# Antibody Fv design against ribosomal protein eL38

The target is large ribosomal subunit protein eL38 from Panagrolaimus.

Target sequence: MCKSRISNMPREVKEVKEFLILSRRKDAKYVTVKQNPDNVKFKLRCSKCLHTLVLKDKEKAGKFQSSLPKTLSIRYLK

Starting Fv, with each chain numbered sequentially: VH: QVQLKESGPGLVAPSQSLSITCTVSGLSSTGYQMNWVRQPPGKGLEWLGMIDANGETIYNSTLKSRLSISKDNSKSQIFLKMNSLQTIDDARYYCVRVNILKHLEMYWGQGTLVTVSA VL: QAVVTQESALTTSPGETVTLTCRSSTGAVGEQHNVNWVQEKPDHLFTGLIGAAGKRFPGVPARFSGSLIGDKAALTITGAQTEDEAIYFCALEYKSRWVFGGGTKLTVL

A model of the two together, with the target as the first chain:
Amino acid sequence: MCKSRISNMPREVKEVKEFLILSRRKDAKYVTVKQNPDNVKFKLRCSKCLHTLVLKDKEKAGKFQSSLPKTLSIRYLK
Amino acid sequence: QVQLKESGPGLVAPSQSLSITCTVSGLSSTGYQMNWVRQPPGKGLEWLGMIDANGETIYNSTLKSRLSISKDNSKSQIFLKMNSLQTIDDARYYCVRVNILKHLEMYWGQGTLVTVSA
Amino acid sequence: QAVVTQESALTTSPGETVTLTCRSSTGAVGEQHNVNWVQEKPDHLFTGLIGAAGKRFPGVPARFSGSLIGDKAALTITGAQTEDEAIYFCALEYKSRWVFGGGTKLTVL
């Protein structure tokens, strides 16, 4: 549950469809992408919460990223 | 390996339309963006627009009214159409493929030269 | 409209370290930009060098590295070689739109 605009508590989102719905909210600001050896993490910054989706299949992650809104800023981490 | 080849008309009369085909060969991922870029003679690069694997397009805002990007997945082809060409549109036109994760692959075609003869 | 500015020309020598920079007219280059570096060699041969998060594309020599320095993006060639003589473009990507810099002609003497 998101309580305030300064909360950075991460919430894991387990379903791709749920993450996509969240990414279309008016308060969605940007997505951060981290590619790890065994997974790809997507972190959606909203005003009050940080939503995290973890995908273990990198090809699936690429297909999923194509579905994010093009108006959403995407940041890449090392 | 992915290879890209642009095919265009070479010479175009002023005020006519340009059509360029980018043919993609080799193994490719499904998470990609195809970009169109041009380089006028002796000048730098200008981004024209993109189309992604889902068919969504974004265009350079200054050229948007003259541009159309489309694709035919069955032929592994991406198309650029530009209307109302003038001599300022003289350039080598490139298609550029990137993986959507943005660090795995970038491929450039060899480009095709388009000259608008006055 | 963003204008992306690069040094027009730089000269270096084999074995030297050289840094090319990429500046945006709209403000600091930062994490919100996906900064790409591309090499142009004769005849019209373009090769991607650096992509997201400063990572090299596969097959790119380790002497090439990408970073953010202050408010600019930077391409550093550590131990330049004569084959590195080329034109280098940065491309700033923001919300799926690209803006290219003017390119830097690197001479290796």
């Amino acid at each position: 549950m998101c309580k305030s605009r300064i909360s950075n508590m991460p919430r894991e989102v387990k379903e791709v469809k749920e993450f996509l719905i969240l990414s279309r909210r008016k308060d969605a600001k940007y997505v951060t992408v981290k590619q790890n050896p065994d997974n790809v993490k997507f972190k959606l910054r909203c005003s009050k919460c940080l939503h995290t989706l973890v995908l273990k299949d990198k090809e699936k992650a690429g297909k999923f990223q194509s579905s994010l809104p093009k108006t959403l800023s995407i940041r890449y981490l090392k | 390996q992915v290879q890209l080849k642009e095919s265009g008309p070479g010479l175009v009369a002023p005020s006519q339309s340009l059509s360029i085909t980018c043919t993609v060969s080799g193994l490719s991922s499904t998470g990609y963006q195809m970009n169109w870029v041009r380089q006028p003679p002796g000048k730098g690069l200008e981004w024209l627009g993109m189309i992604d694997a889902n068919g969504e397009t974004i265009y350079n805002s200054t050229l948007k009214s003259r541009l159309s990007i489309s694709k035919d997945n069955s032929k592994s082809q991406i198309f650029l159409k530009m209307n109302s060409l003038q001599t300022i549109d003289d350039a080598r036109y490139y298609c550029v493929r990137v993986n959507i994760l943005k660090h795995l692959e970038m491929y450039w075609g060899q480009g095709t030269l388009v000259t608008v003869s006055a | 409209q963003a204008v992306v500015t690069q040094e027009s020309a730089l000269t270096t020598s084999p074995g030297e370290t050289v840094t090319l920079t990429c500046r945006s007219s709209t403000g600091a280059v930062g994490e919100q930009h996906n900064v790409n570096w591309v090499q142009e060699k004769p005849d019209h041969l373009f090769t991607g060098l650096i992509g997201a998060a400063g990572k090299r594309f596969p097959g790119v020599p380790a002497r090439f590295s990408g970073s953010l320095i202050g408010d600019k993006a930077a391409l550093t060639i550590t131990g330049a070689q004569t084959e590195d003589e080329a034109i280098y473009f940065c491309a700033l990507e923001y919300k799926s739109r690209w803006v290219f810099g003017g390119g830097t002609k690197l001479t290796v003497l």

All structures and binding outcomes here are computed predictions, not measurements.

## Heavy-chain CDR-H1 and CDR-H3

Trial 1 pairs heavy Q33W with heavy L104T, and predicted affinity is essentially unchanged. Trp33 in CDR-H1 hydrogen-bonds to target Ser66, where glutamine only grazed Lys70. Thr104 in CDR-H3 gives up leucine's faint contact with target Gln35, and light Ala53 leaves target Tyr76. Gains and losses may cancel. The starting design remains the reference, the best design so far and the basis for the next swap.

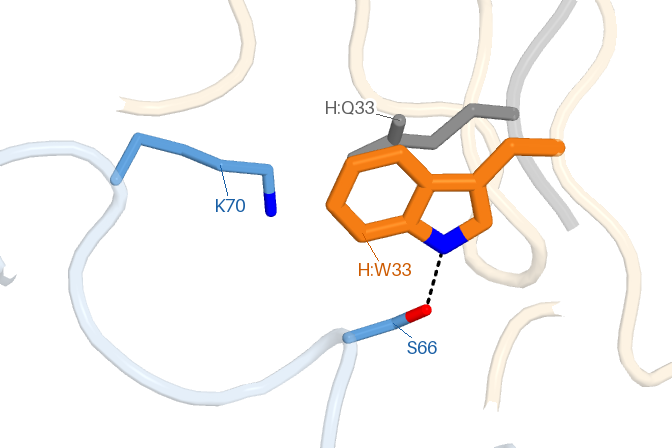
Heavy Q33W beside target Ser66 and Lys70, with the old side chain in gray, the new one in orange and target residues in blue. These views use one predicted model apiece and draw its polar contacts as dashes; the discussion ignores those that don't recur across predictions.

In trial 2, heavy E105Q increases predicted affinity. Neither glutamate nor glutamine at this CDR-H3 position holds a steady contact with the target, so contacts do not explain the gain. Removing the charge may affect the loop indirectly. Gln105 joins the reference.

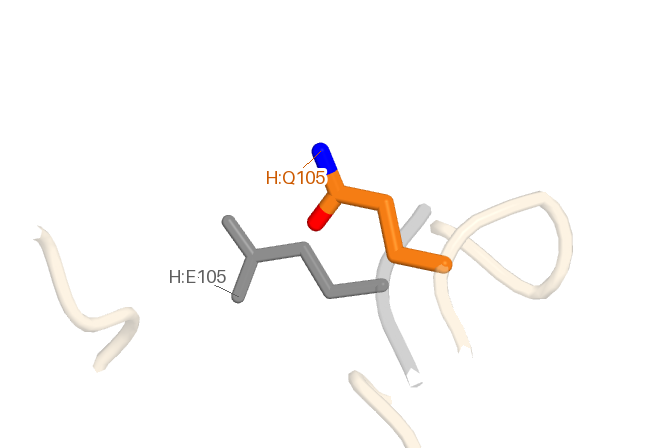
Heavy E105Q, with no target residue near enough to be drawn.

## CDR-H2 at target Ser66 and Lys70

Trial 3 tests heavy I58S, and predicted affinity decreases. Ile58 rests against target Lys70, whose long aliphatic stem offers a surface for hydrophobic packing. The short, polar serine loses that contact, a likely cause of the decrease. Heavy Leu101 also parts from target Val40.

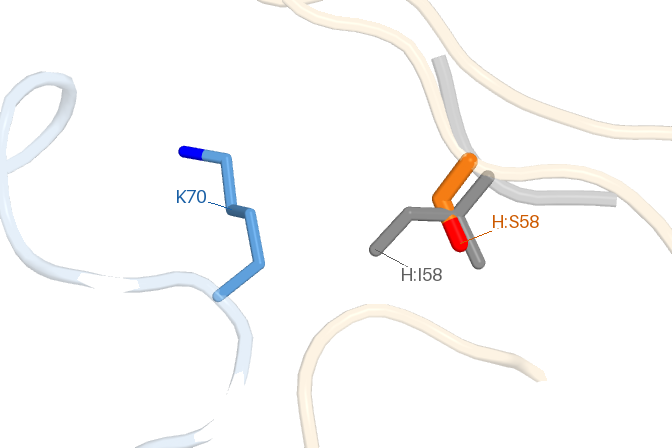
Heavy I58S and target Lys70.

With heavy N54I and heavy I58Q together in trial 4, predicted affinity decreases. Ile54 lies against target Ser66 and Ser67, but its side chain cannot make asparagine's hydrogen bond to the Ser66 backbone. Gln58 still reaches target Lys70, while heavy Glu56 loses both its packing and its salt bridge with that lysine. The lost polar contacts may matter, though neither swap can be blamed alone.

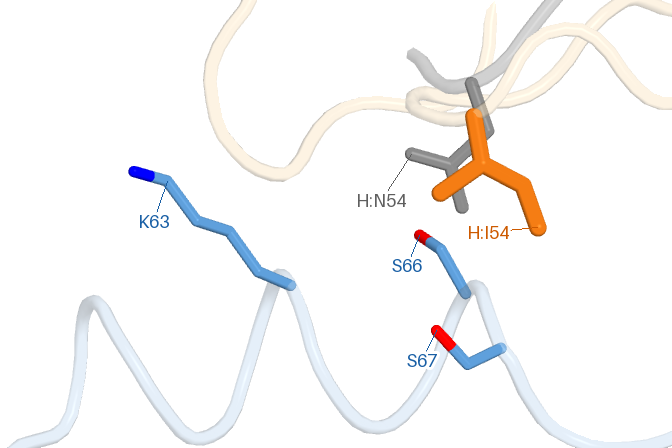
Heavy N54I with target Lys63, Ser66 and Ser67.

Heavy I58E, in trial 5, decreases predicted affinity. An acid might seem a natural partner for target Lys70, yet Glu58 only packs against it, and the Glu56 salt bridge disappears. Heavy Asn54 gains packing on target Ser66, and heavy Thr30 leaves target Lys63. With heavy Asp52 and Glu56 already nearby, more negative charge may disturb the existing arrangement.

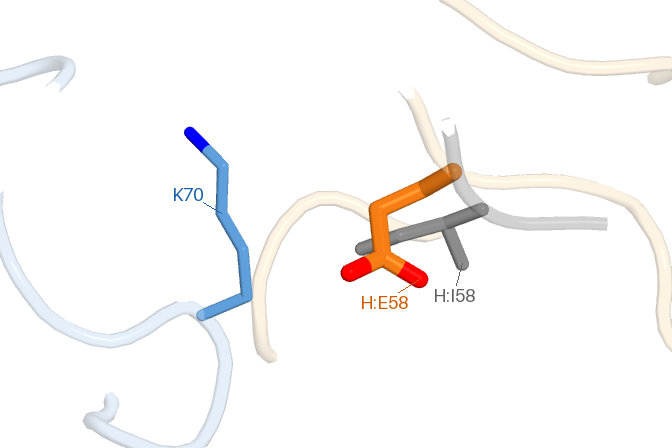
Heavy I58E next to target Lys70.

Trial 6 combines heavy D52L and heavy I58L, and predicted affinity decreases. Leu52 replaces aspartate's salt bridge to target Lys70 with packing on Ser66 and Lys70. Leu58 does not keep isoleucine's contact, and heavy Glu56 no longer packs on the lysine. Nonpolar contact seems a poor substitute for charge pairing, although the effects of the swaps cannot be separated. The reference still carries only heavy E105Q.

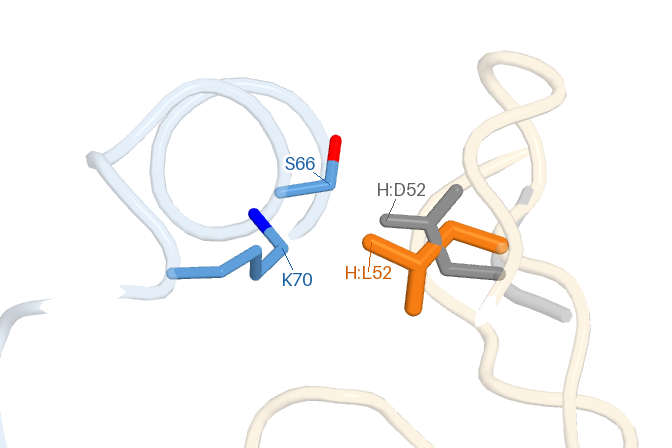
Heavy D52L with target Ser66 and Lys70.

## The target's strands and adjoining helix

In trial 7, light Q32W plus light A52M decreases predicted affinity sharply. Gln32 in CDR-L1 only skims target Ser73, Ile74 and Arg75, whereas tryptophan packs against these and target Tyr30. Met52 in CDR-L2 keeps alanine's contact with target Tyr76.

Elsewhere, heavy Leu101 gains contact with Tyr76 and light Glu31 with Arg75, and heavy Asn54 moves its hydrogen bond from the target's Ser66 backbone to Ser67. Such distant changes suggest that the added bulk shifts the fit of the whole Fv.

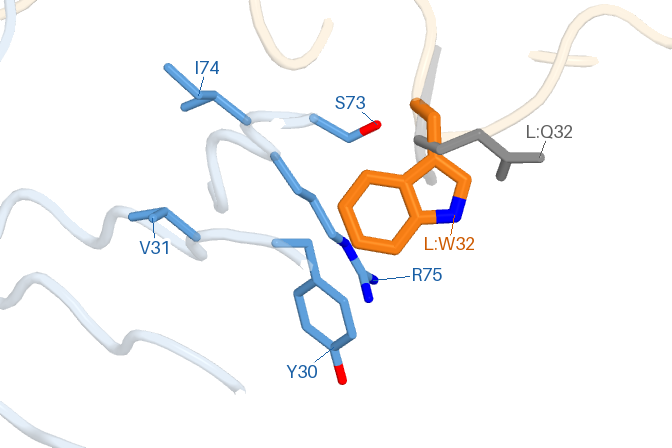
Light Q32W among target Tyr30, Val31, Ser73, Ile74 and Arg75.

Trial 8 makes the swap heavy L101R, for which predicted affinity decreases. Leu101 in CDR-H3 packs on target Val40, Ala61 and Gly62, between strand and helix, and its backbone hydrogen-bonds to target Gln35. Arginine bonds to Gln35 and to the backbone of target Lys58, and packs on that lysine, but gives up leucine's packing partners. This largely nonpolar patch probably suits a hydrophobic side chain better than a charged one.

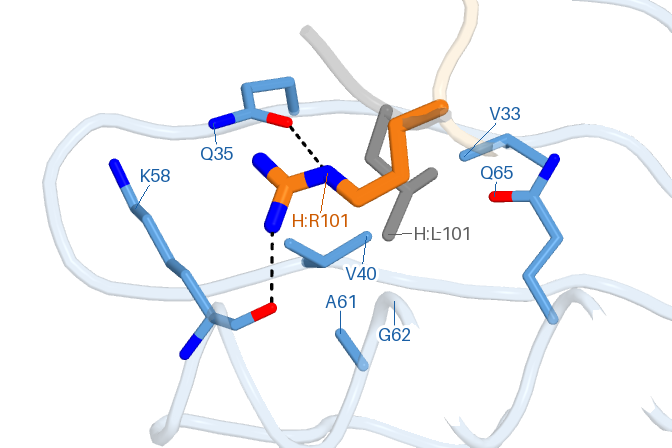
Heavy L101R with target Val33, Gln35, Val40, Lys58, Ala61, Gly62 and Gln65.

Light A52L alone, in trial 9, brings a large decrease in predicted affinity. Leucine contacts target Tyr76 as alanine does, but its surroundings rearrange. Heavy Ile100 and Leu101 move onto Tyr76 and away from target Gln65 and Val40, respectively. Light Ala53 loses target Lys78, and heavy Asn54 gains a bond to target Ser67. Taken with the methionine in trial 7, this suggests there is little room at light position 52.

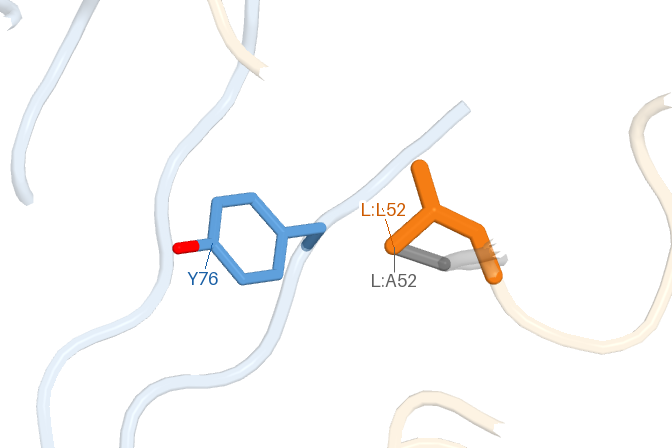
Light A52L against target Tyr76.

Trial 10 joins heavy T30W to light Q32W, and predicted affinity decreases. Heavy Thr30 hydrogen-bonds to Glu59 and packs on Lys63, both in the target's helix. Tryptophan touches both but loses the bond. Light Trp32 turns a marginal contact into packing on target Tyr30 and Ser73. The lost bond or the extra bulk could be responsible, since neither swap is tested alone. None of the swaps in trials 7 to 10 is kept.

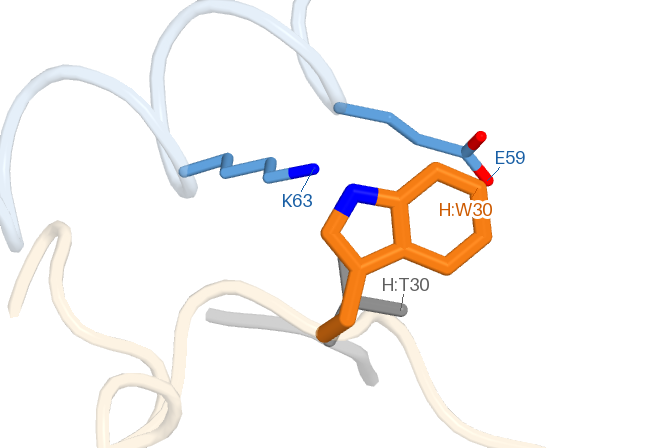
Heavy T30W beside target Glu59 and Lys63.

## From target Lys63 to Arg75

Trial 11 introduces heavy A53I, and predicted affinity increases. Ala53 in CDR-H2 has no steady contact, while the longer isoleucine reaches target Lys63, which heavy Thr30 now leaves. Heavy Asn54 gains a hydrogen bond to target Ser67, and heavy Lys102 packs on target Lys58 and Glu59. A closer fit along the helix is a plausible explanation. The reference now includes Ile53 as well as Gln105.

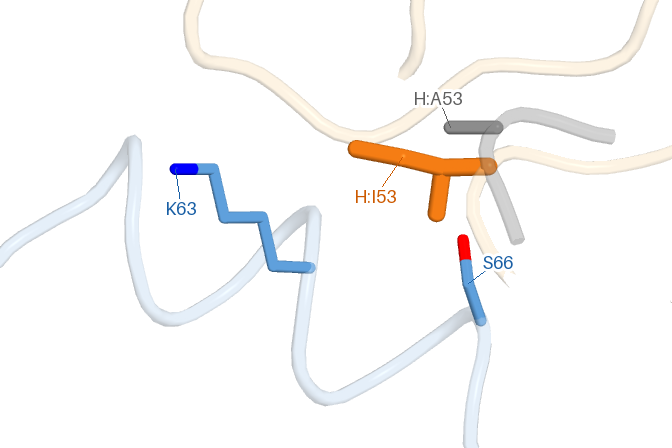
Heavy A53I with target Lys63 and Ser66.

With light S96N in trial 12, predicted affinity holds about level. Serine in CDR-L3 only brushes target Lys70, whereas asparagine packs on it and hydrogen-bonds to its backbone. Heavy Ser29 also gains a bond to target Lys63. These bonds may do little more than replace bonds to water, and the reference keeps Ser96.

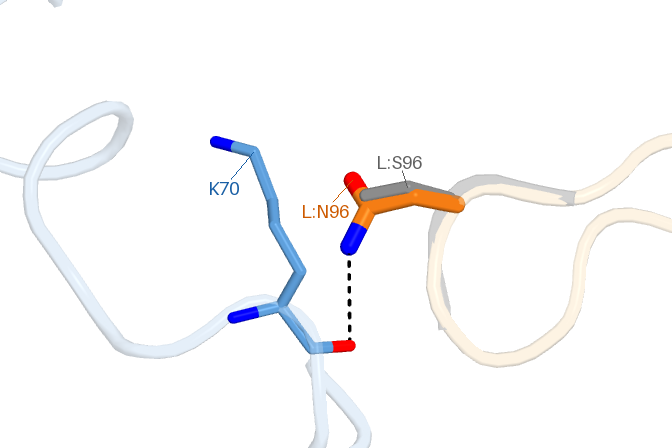
Light S96N and target Lys70.

Predicted affinity decreases steeply in trial 13, with heavy D52Q. Neutral glutamine packs on target Ser66 and forfeits the salt bridge to Lys70. The gains seen at heavy Asn54 and Lys102 in trial 11 vanish too. This single swap, in line with the leucine in trial 6, points to the short, charged aspartate as an anchor for CDR-H2.

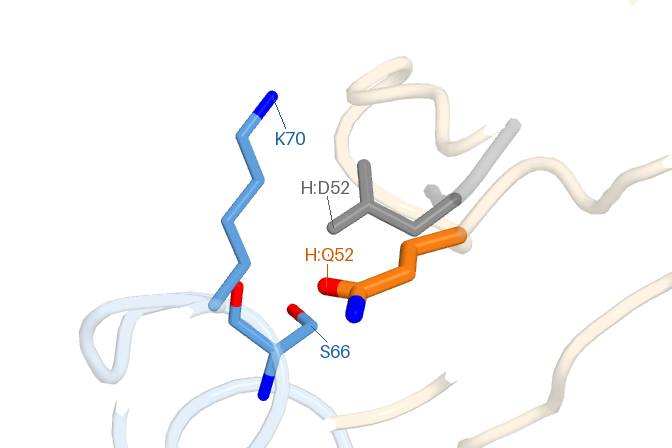
Heavy D52Q near target Ser66 and Lys70.

Trial 14, light E31K, leaves predicted affinity about the same. Glu31 in CDR-L1 makes only glancing contact with target Ile74 and Arg75, and lysine just brushes Arg75, probably too loosely for the charge reversal to matter. Heavy Ser29 gains a bond to target Lys63, and light Lys95 leaves target Ser73. The swap is not carried forward.

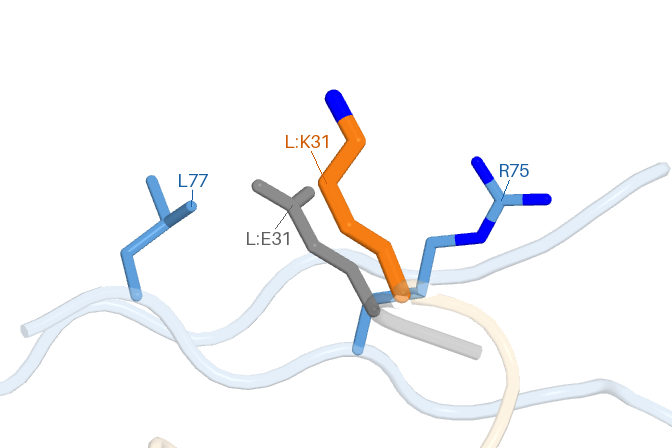
Light E31K with target Arg75 and Leu77.

## CDR-H3, CDR-L3 and CDR-H2

In trial 15, heavy K102P and light Y94Q together increase predicted affinity. Pro102 retains lysine's packing on target Lys58 and Glu59 and adds a backbone hydrogen bond to target Gln35. Proline may steady CDR-H3, and it removes a positive charge next to Lys58. In CDR-L3, Gln94 hydrogen-bonds to target Ser73, which tyrosine scarcely reached.

Heavy Thr30 regains its bond to Glu59 and its packing on Lys63, while heavy Ile53 leaves Lys63. Heavy Ile100 moves from target Gly62 and Gln65 to Tyr76. The credit cannot be divided between the swaps, and both enter the reference.

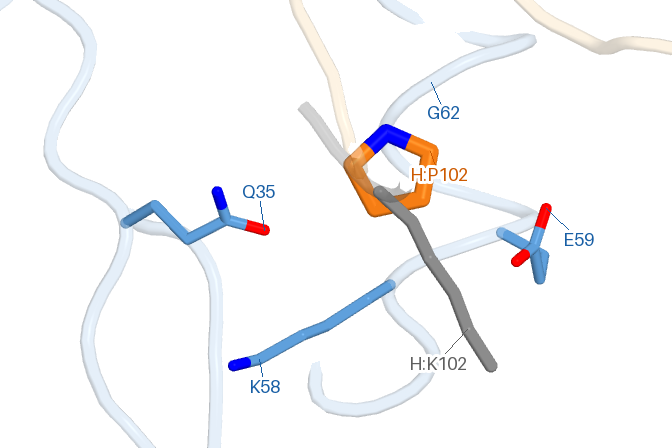
Heavy K102P with target Gln35, Lys58, Glu59 and Gly62.

Trial 16 tests heavy I58V, with no appreciable change in predicted affinity. Valine preserves the packing on target Lys70. Heavy Ile53 gains contact with target Ser66, while heavy Asn54 loses its bond to the Ser66 backbone, and light Lys55 and Lys95 leave target Lys78 and Leu72, respectively. Valine shares isoleucine's beta-branched, nonpolar shape, which may be why it is tolerated. The reference keeps Ile58.

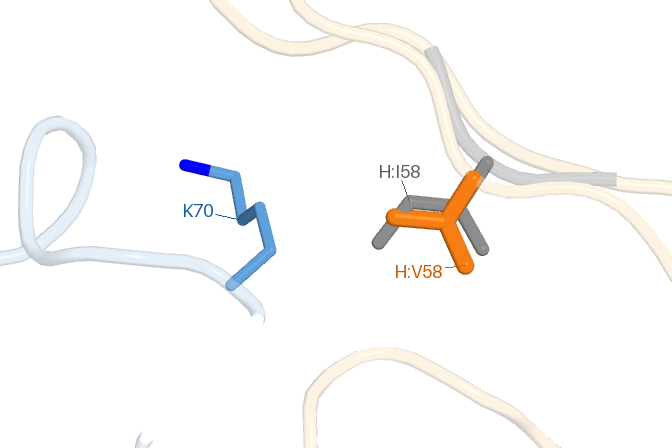
Heavy I58V against target Lys70.

## The whole interface

The best design comes from trial 15 and carries heavy A53I, K102P and E105Q with light Y94Q. Its predicted affinity is far higher than that of the start, and its interface is modelled with confidence.

Final Fv: VH: QVQLKESGPGLVAPSQSLSITCTVSGLSSTGYQMNWVRQPPGKGLEWLGMIDINGETIYNSTLKSRLSISKDNSKSQIFLKMNSLQTIDDARYYCVRVNILPHLQMYWGQGTLVTVSA VL: QAVVTQESALTTSPGETVTLTCRSSTGAVGEQHNVNWVQEKPDHLFTGLIGAAGKRFPGVPARFSGSLIGDKAALTITGAQTEDEAIYFCALEQKSRWVFGGGTKLTVL

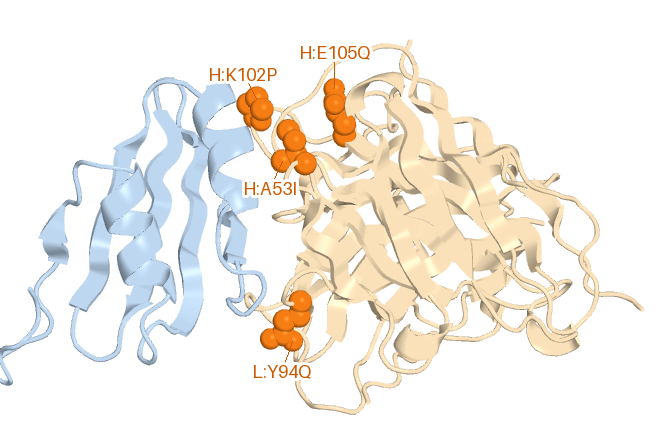
The final complex, with the target in pale blue, the binder in pale orange and side chains that differ from the start as orange spheres.

Around target Lys70, the predictions favor salt bridges from heavy Asp52 and Glu56, with isoleucine or valine at heavy 58. Along the helix, the best design uses small polar side chains, heavy Thr30 and Asn54, to bond to target Glu59 and the Ser66 backbone. Isoleucine is preferred to alanine at heavy 53, although its contact with Lys63 does not persist.

In CDR-H3, the predictions favor hydrophobic Leu101, which ends up against target Val33, Gln35, Phe42 and Gln65, and neutral Gln105. Heavy Pro102 and light Gln94 are supported as a pair, bonding to target Gln35 and Ser73. Target Tyr76 is met by heavy Ile100 and light Ala52 and Ala53, with light Lys55 and Lys95 covering the nearby Lys78 and Thr71 to Ser73.

The changes to avoid, on these predictions, are enlarging light Ala52, removing the charge of heavy Asp52, and putting a polar or acidic residue at heavy 58 or arginine at heavy 101. Extra tryptophan packing or an added hydrogen bond at the edge of the site does not reliably increase predicted affinity.